# Mutating a minibinder against a TssQ family lipoprotein

The target is a TssQ family T6SS-associated lipoprotein from a Burkholderiales bacterium.

Target sequence: MRGRRRAGAYLLLSLAAGCATTAAIEPSPEVVALFWGIGKPDLTSGIKRYQDGDYVAAKYYLTSALASGLVVDQDRVTAHKYLAFLYCAEGDIKLCYDEFVIALDIDRGFTLAPSEASHPVWGVVFDDLKSGADEEIDAPRN

Starting binder sequence: SDEAKAELDKILDDIENAPISDEDRAIAFQFGKDMKEQGFPDAKITRFLRKLLEKFKAKAAAEQ

Predicted structure:
Amino acid sequence: MRGRRRAGAYLLLSLAAGCATTAAIEPSPEVVALFWGIGKPDLTSGIKRYQDGDYVAAKYYLTSALASGLVVDQDRVTAHKYLAFLYCAEGDIKLCYDEFVIALDIDRGFTLAPSEASHPVWGVVFDDLKSGADEEIDAPRN
Amino acid sequence: SDEAKAELDKILDDIENAPISDEDRAIAFQFGKDMKEQGFPDAKITRFLRKLLEKFKAKAAAEQ
Repeated sequence: MRGRRRAGAYLLLSLAAGCATTAAIEPSPEVVALFWGIGKPDLTSGIKRYQDGDYVAAKYYLTSALASGLVVDQDRVTAHKYLAFLYCAEGDIKLCYDEFVIALDIDRGFTLAPSEASHPVWGVVFDDLKSGADEEIDAPRN
Repeated sequence: SDEAKAELDKILDDIENAPISDEDRAIAFQFGKDMKEQGFPDAKITRFLRKLLEKFKAKAAAEQ
């Protein structure tokens, strides 16, 4: 009795592509611009420069990100947060305050991480904003 | 107002005499100066400086 089975040698066609380079799939610049906005790469660069202590470059990239457009509201909040830090660090308390106001206008639940909130300058500015609906009611202007 | 100015003068005097480092005292005075030059009302400057002084006092107490 012949127990020979013919192997499916004619099924080898799909194996030829297996040696091709498998590159990581990254979204195209057009897809990034559509879903995250044209400014998303600059936001990423701005945060990196801030973390590296290059505050001149950080401010440039953060302002460029906002000007180019950020689709995701949380990305806009993040950009304004870092700009507030930079303005407060250079002593521009008014611009620091204004940037935090913009961030809170986008996201009323926005808060600083504990390590951020402990900073003596922008921590005080932000704390006053968040706590200060009644404290923001100064005496009427004379 | 005269009341707001008086409260600002009081907190500035408190900062001058506070048991805080010379570096932190200089930061507090510069913060108040920057806010004044930038047109913040005296009542708001006082409120910010009170919060800042309390942070610096707590810092100094922890470093004993």

All structures and changes in binding described here come from prediction, not from measurement.

## p.Lys44Arg

With p.Lys44Arg, the modelled interface deteriorates relative to the starting design, our initial baseline. Lys44, in the binder's third helix, hydrogen-bonds to target Tyr97 and forms a salt bridge with target Glu136. Arginine keeps the charge but makes neither interaction, only grazing Tyr97 and Asp128. Binder Phe48 also loses its packing against those residues, suggesting that the bulkier guanidinium group unsettles the neighbourhood.

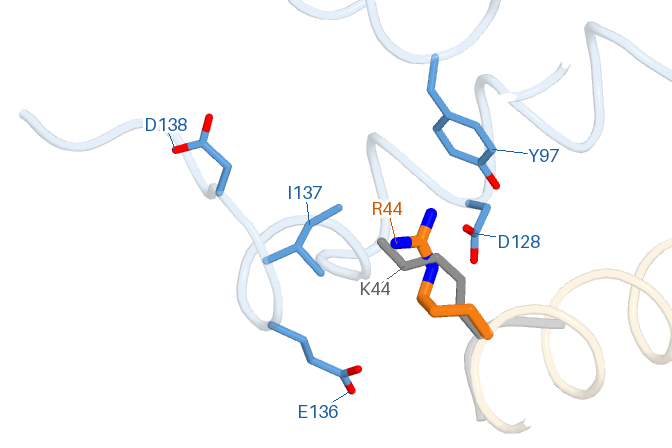
The p.Lys44Arg site near target Tyr97, Asp128 and Glu136, with the old side chain in gray, the new one in orange and target residues in blue. Dashes in these pictures mark polar contacts in a single prediction; a bond that most other predictions lack is treated as absent in the text.

## p.Ala43Met

The modelled interface also deteriorates with p.Ala43Met. Ala43, in the third helix, has no stable contact with the target, whereas methionine reaches Pro140 in a target loop. Meanwhile, binder Phe48 comes away from target Tyr97 and Asp128. The peripheral gain probably cannot pay for the lost central packing.

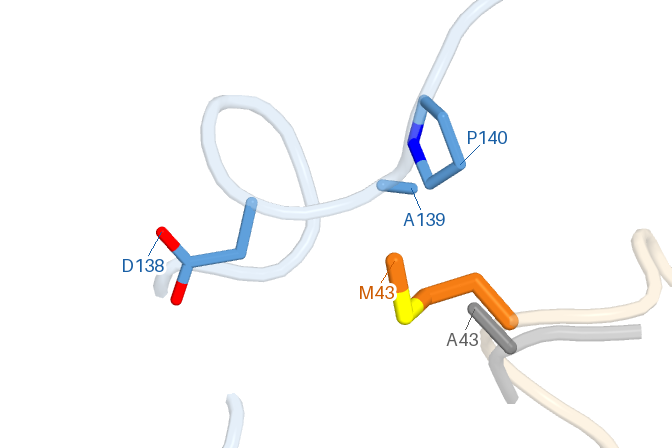
The p.Ala43Met site with target Asp138, Ala139 and Pro140.

## p.Lys51His

p.Lys51His makes the modelled interface deteriorate sharply. Lys51, in the third helix, lies against target Val124, forms salt bridges with Asp127 and Asp128, and hydrogen-bonds to Ser131. The histidine design has no reliable pose, so its contacts cannot be read, but a shorter, mostly neutral side chain is a poor match for that acidic patch.

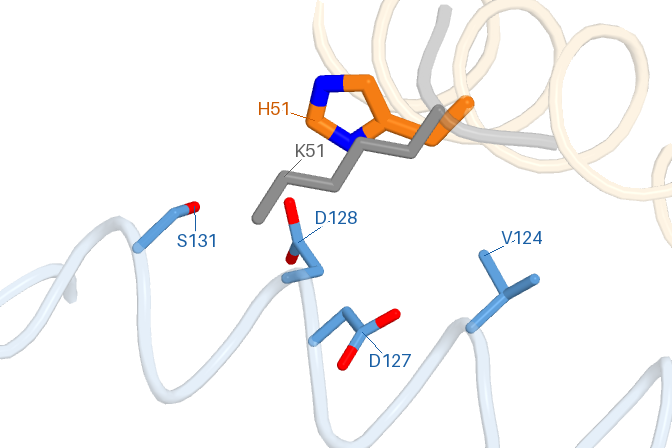
The p.Lys51His site with target Val124, Asp127, Asp128 and Ser131.

## p.Lys55Met

p.Lys55Met leaves the modelled interface essentially unchanged. Further along the third helix, Lys55 rests on target Val124, while methionine rests on Pro120 instead. One nonpolar contact replaces another, and the charge seems dispensable here. The starting design remains the baseline.

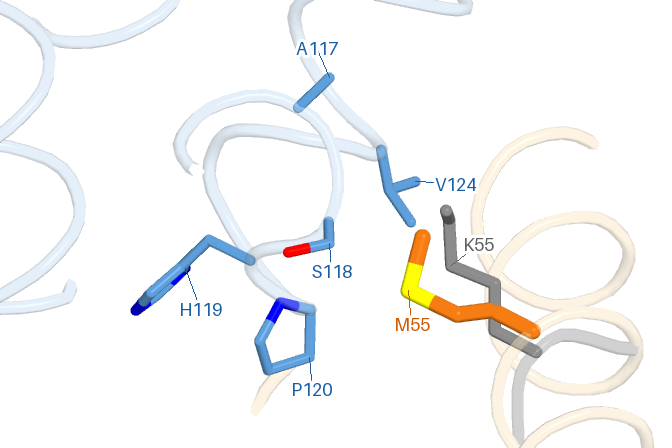
The p.Lys55Met site with target Pro120 and Val124.

## p.Lys51Tyr

With p.Lys51Tyr, the modelled interface deteriorates severely, and no dependable pose emerges. Tyrosine is longer than histidine and can donate a hydrogen bond, but it has no positive charge for target Asp127 and Asp128. Reach alone apparently cannot replace the lysine's salt bridges.

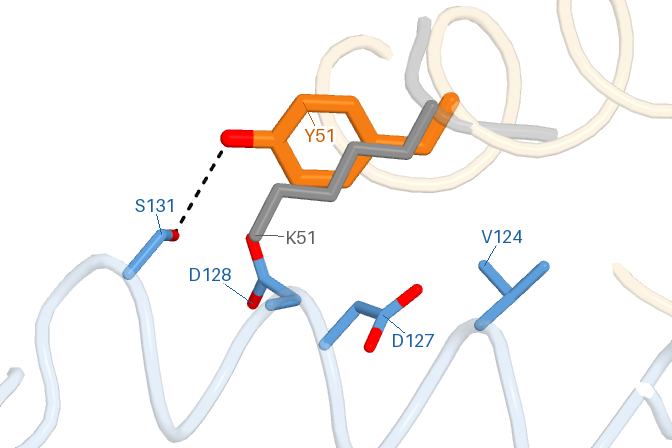
The p.Lys51Tyr site with target Val124, Asp127, Asp128 and Ser131.

## p.Leu52Val

The modelled interface improves with p.Leu52Val. Leu52, in the third helix, touches target Pro120 and Val124, and the smaller valine keeps only Val124. Losing a contact does not itself explain a gain, though leucine may be a little crowded against the Pro120 loop. This design becomes the baseline.

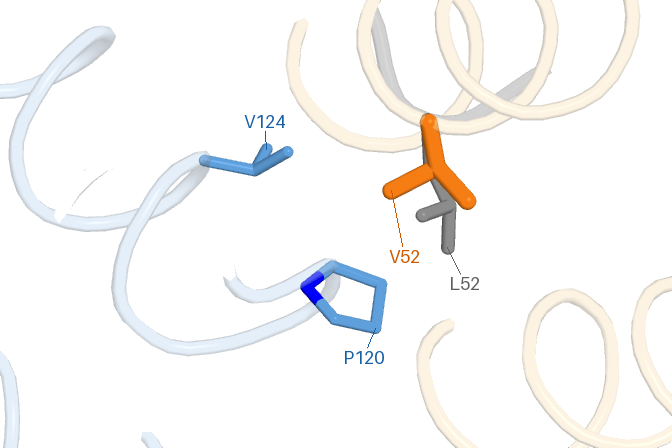
The p.Leu52Val site with target Pro120 and Val124.

## p.Phe56Tyr

p.Phe56Tyr brings a large deterioration of the modelled interface. Both rings pack against target Pro120 from the binder's third helix, so the contacts do not explain the difference. The added hydroxyl may be awkward to accommodate, but that is conjecture.

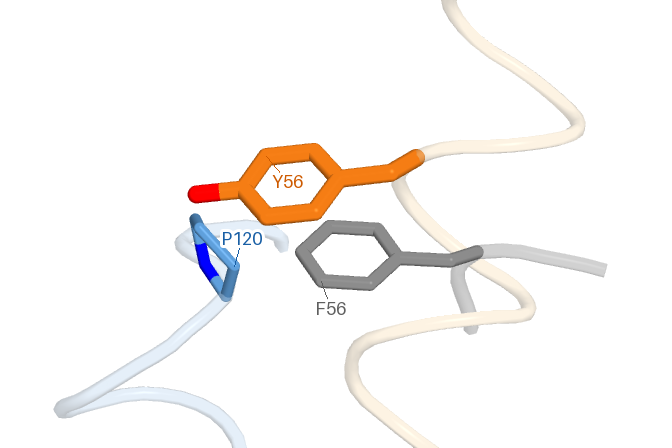
The p.Phe56Tyr site with target Pro120.

## p.Lys51Leu

Under p.Lys51Leu, the modelled interface deteriorates markedly. Leucine preserves the lysine's packing on target Val124 but gives up the salt bridges to Asp127 and Asp128. Taken with the histidine and tyrosine designs, this points to the positive charge as the important part of Lys51.

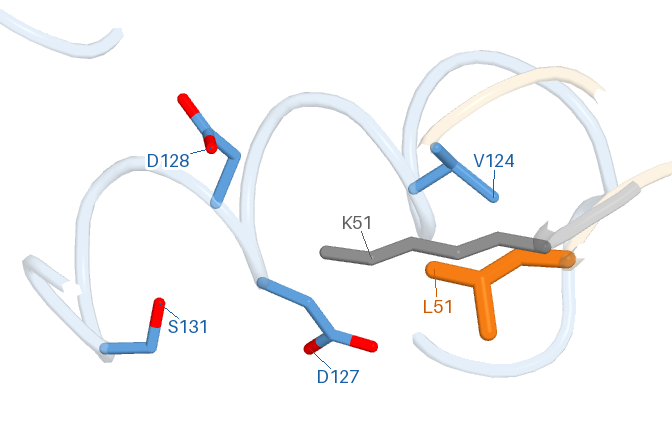
The p.Lys51Leu site with target Val124, Asp127 and Asp128.

## p.Gln38Asn

The modelled interface deteriorates greatly with p.Gln38Asn. From the second helix, Gln38 hydrogen-bonds to the target backbone at Gly91, Ile93 and Lys94, and leans on Asp92. Asparagine makes none of those bonds and simply packs against Lys94 and Pro140. It carries the same amide, but one methylene less probably leaves it short of the backbone groups, which have little freedom to adjust.

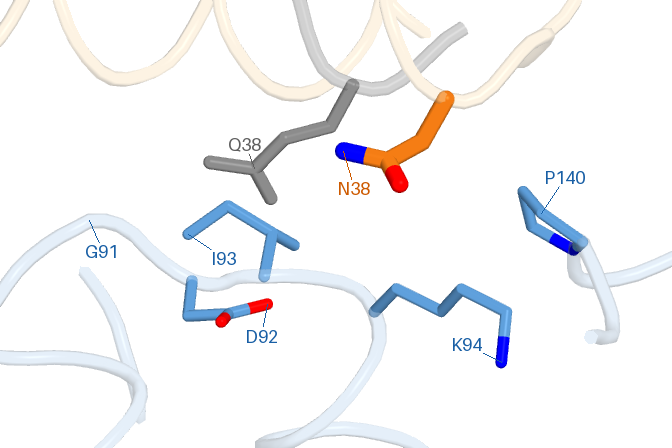
The p.Gln38Asn site with target Gly91, Asp92, Ile93, Lys94 and Pro140.

## p.Phe31Tyr

With p.Phe31Tyr, the modelled interface deteriorates steeply. Phe31, in the second helix, sits on a hydrophobic patch formed by target Ile93, Val121, Val124 and Val125. Tyrosine hydrogen-bonds to the backbone of target Cys88 and touches Gly91, Ile93 and Val121, leaving Val124 and Val125. Target Asp128 gains a salt bridge from binder Lys44 but loses binder Arg47 and Phe48. Satisfying the hydroxyl may shift the binder, at a cost the new bonds do not cover.

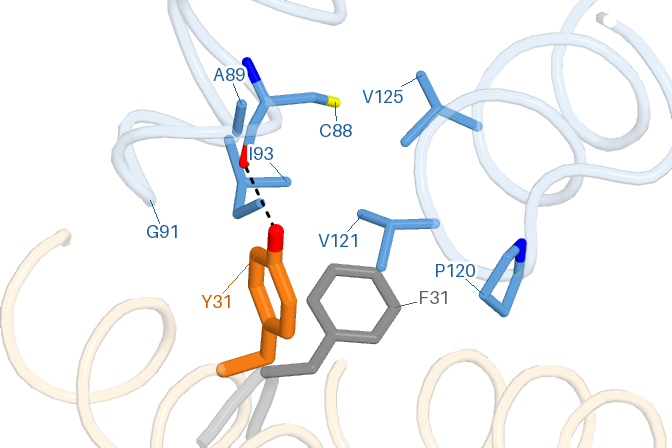
The p.Phe31Tyr site with target Cys88, Gly91, Ile93, Val121 and Val125.

## p.Arg47Pro

p.Arg47Pro causes the modelled interface to deteriorate drastically, leaving no trustworthy pose. Arg47 forms a salt bridge with target Asp128. Proline removes that charge and also the backbone NH, which is liable to distort the third helix. This design cannot separate the two effects.

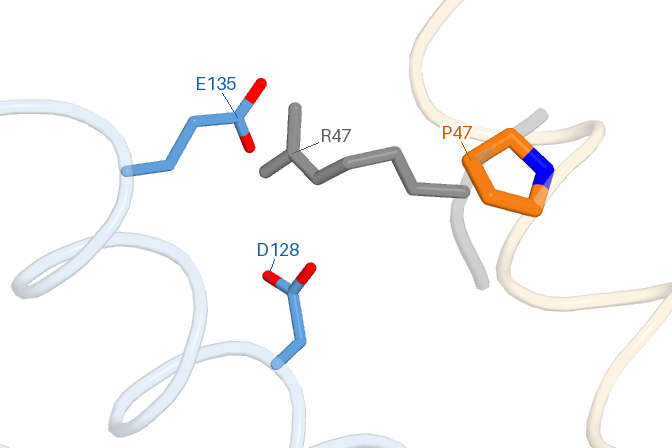
The p.Arg47Pro site with target Asp128 and Glu135.

## p.Lys44Gly

The modelled interface deteriorates heavily with p.Lys44Gly, and the binder cannot be placed with confidence. In the current baseline, Lys44 only brushes target Tyr97 and Asp128, so lost contacts hardly account for the size of the effect. Glycine may destabilize the helix, and it removes a positive charge near an acidic surface.

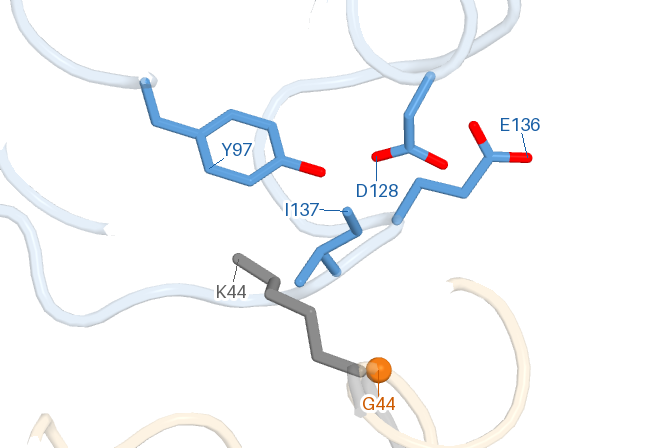
The p.Lys44Gly site with target Tyr97, Asp128 and Glu136.

## p.Val52Asn

With p.Val52Asn, the modelled interface improves. Valine's packing on target Val124 gives way to a hydrogen bond from asparagine to the backbone of target Pro120, and binder Lys55 gains one to the backbone of target Ala117. As with the earlier move away from leucine, a compact side chain may let the helix settle against this loop, now with a polar group to hold it. Asn52 goes forward in the new baseline.

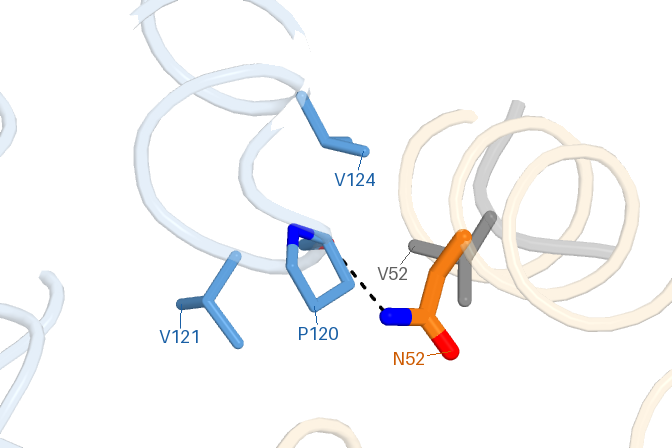
The p.Val52Asn site with target Pro120, Val121 and Val124.

## p.Asp34Lys

p.Asp34Lys makes the modelled interface deteriorate. Asp34, in the second helix, packs against target Gly91, whereas lysine only skims Gly91 and Ile93. The longer side chain finds no salt bridge, and either the looser fit or the charge reversal could be responsible.

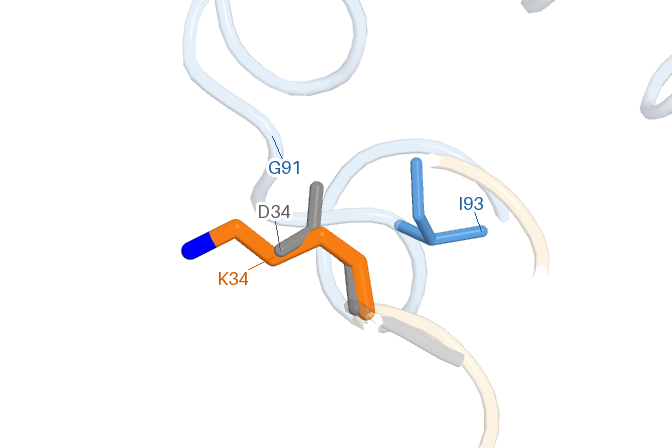
The p.Asp34Lys site with target Gly91 and Ile93.

## p.Phe40Glu

With p.Phe40Glu, the modelled interface deteriorates dramatically, and no convincing pose remains. Phe40, in the loop between the second and third helices, covers target Ile93 and Lys94. Although glutamate could in principle pair with Lys94, this site seems to need a nonpolar surface, and a carboxylate would be costly to bury against Ile93.

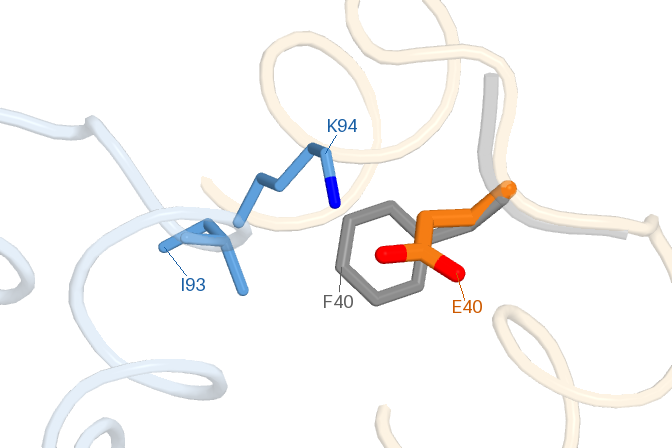
The p.Phe40Glu design laid onto the earlier design's pose, with target Ile93 and Lys94.

## p.Phe31Leu

The modelled interface holds roughly steady with p.Phe31Leu. Leucine keeps target Ile93 and Val121 but does not reach Val124 or Val125. Binder Phe40 gains target Tyr97, while binder Asp34 leaves Gly91, and binder Arg47 and Phe48 both lose Asp128. The tyrosine design lost much the same contacts and fared far worse, so its hydroxyl, through polarity or added bulk, is the likelier culprit there. The baseline keeps Phe31.

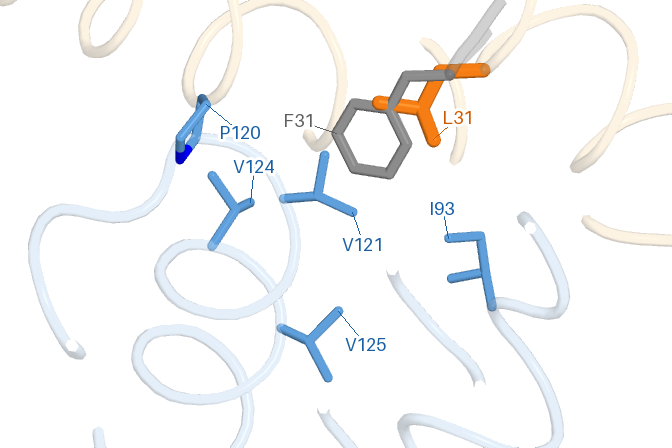
The p.Phe31Leu site with target Ile93, Val121, Val124 and Val125.

## p.Phe48Leu

p.Phe48Leu improves the modelled interface. In the third helix, leucine touches target Tyr97, Val124 and Asp128, just as phenylalanine does. The difference lies nearby, where binder Phe40 and Lys44 now both pack on Tyr97. The smaller side chain plausibly gives its neighbours room to close around that ring. Leu48 joins Asn52 in the baseline.

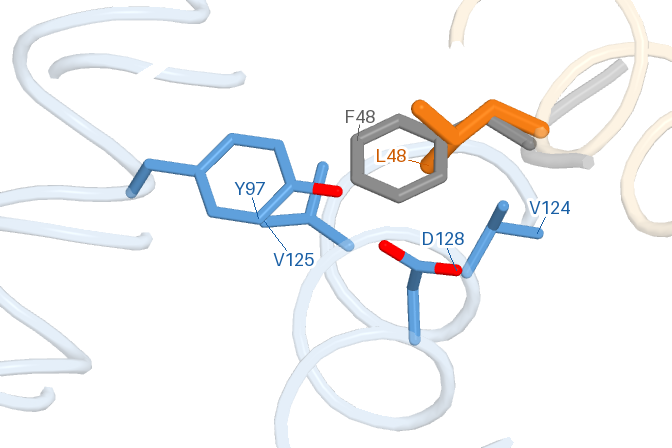
The p.Phe48Leu site with target Tyr97, Val124 and Asp128.

## p.Lys55Asn

With p.Lys55Asn, the modelled interface neither improves nor deteriorates appreciably. Lys55 hydrogen-bonds to the backbone of target Ala117 and lies against Ser118 and Val124. Asparagine makes only glancing contact with Val124, while binder Ile27 picks up target Pro120. As methionine also suggested, this position seems tolerant. The baseline retains Lys55.

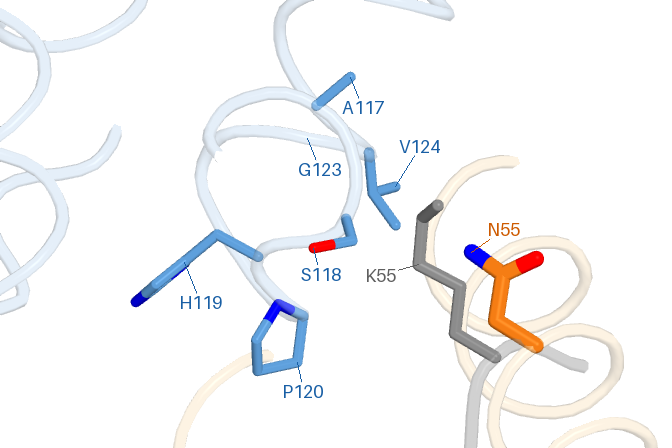
The p.Lys55Asn site with target Ala117, Ser118, Pro120 and Val124.

## p.Phe48Leu/p.Leu52Asn

The best design overall is p.Phe48Leu/p.Leu52Asn, with position 52 reached by way of valine. Its modelled interface is confidently predicted and greatly improved over that of the starting design.

Final binder sequence: SDEAKAELDKILDDIENAPISDEDRAIAFQFGKDMKEQGFPDAKITRLLRKNLEKFKAKAAAEQ

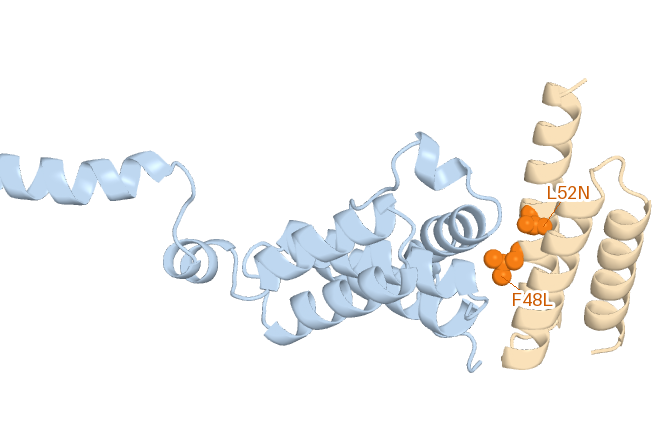
The final complex, with the target in pale blue, the binder in pale orange and the side chains changed by p.Phe48Leu/p.Leu52Asn as orange spheres.

## What this target wants from a binder

The predictions favor a nonpolar centre covering target Ile93, Tyr97, Val121, Val124 and Val125. On the binder, that means phenylalanine or leucine at 31, phenylalanine at 40, and leucine in preference to phenylalanine at 48. Met35 adds packing on target Ile93, though it was never varied, and Phe56 covers target Pro120.

Around that centre, they favor polar groups of the right length. Binder Gln38 reaches the target backbone at Gly91, Ile93 and Lys94, and Asn52 meets it at Pro120. Binder Lys51 supplies positive charge to target Asp127 and Asp128, with Arg47 alongside. Lysine is preferred to arginine or glycine at 44, aspartate to lysine at 34, and alanine to methionine at 43, while position 55 accepts varied side chains.

The predictions disfavor tyrosine at 31 or 56, glutamate at 40, a shortened amide at 38, loss of the charge at 51, and proline or glycine at the third-helix positions tried. An extra contact is no guarantee of improvement: here the modelled gains come from compact side chains that appear to fit better among their neighbours.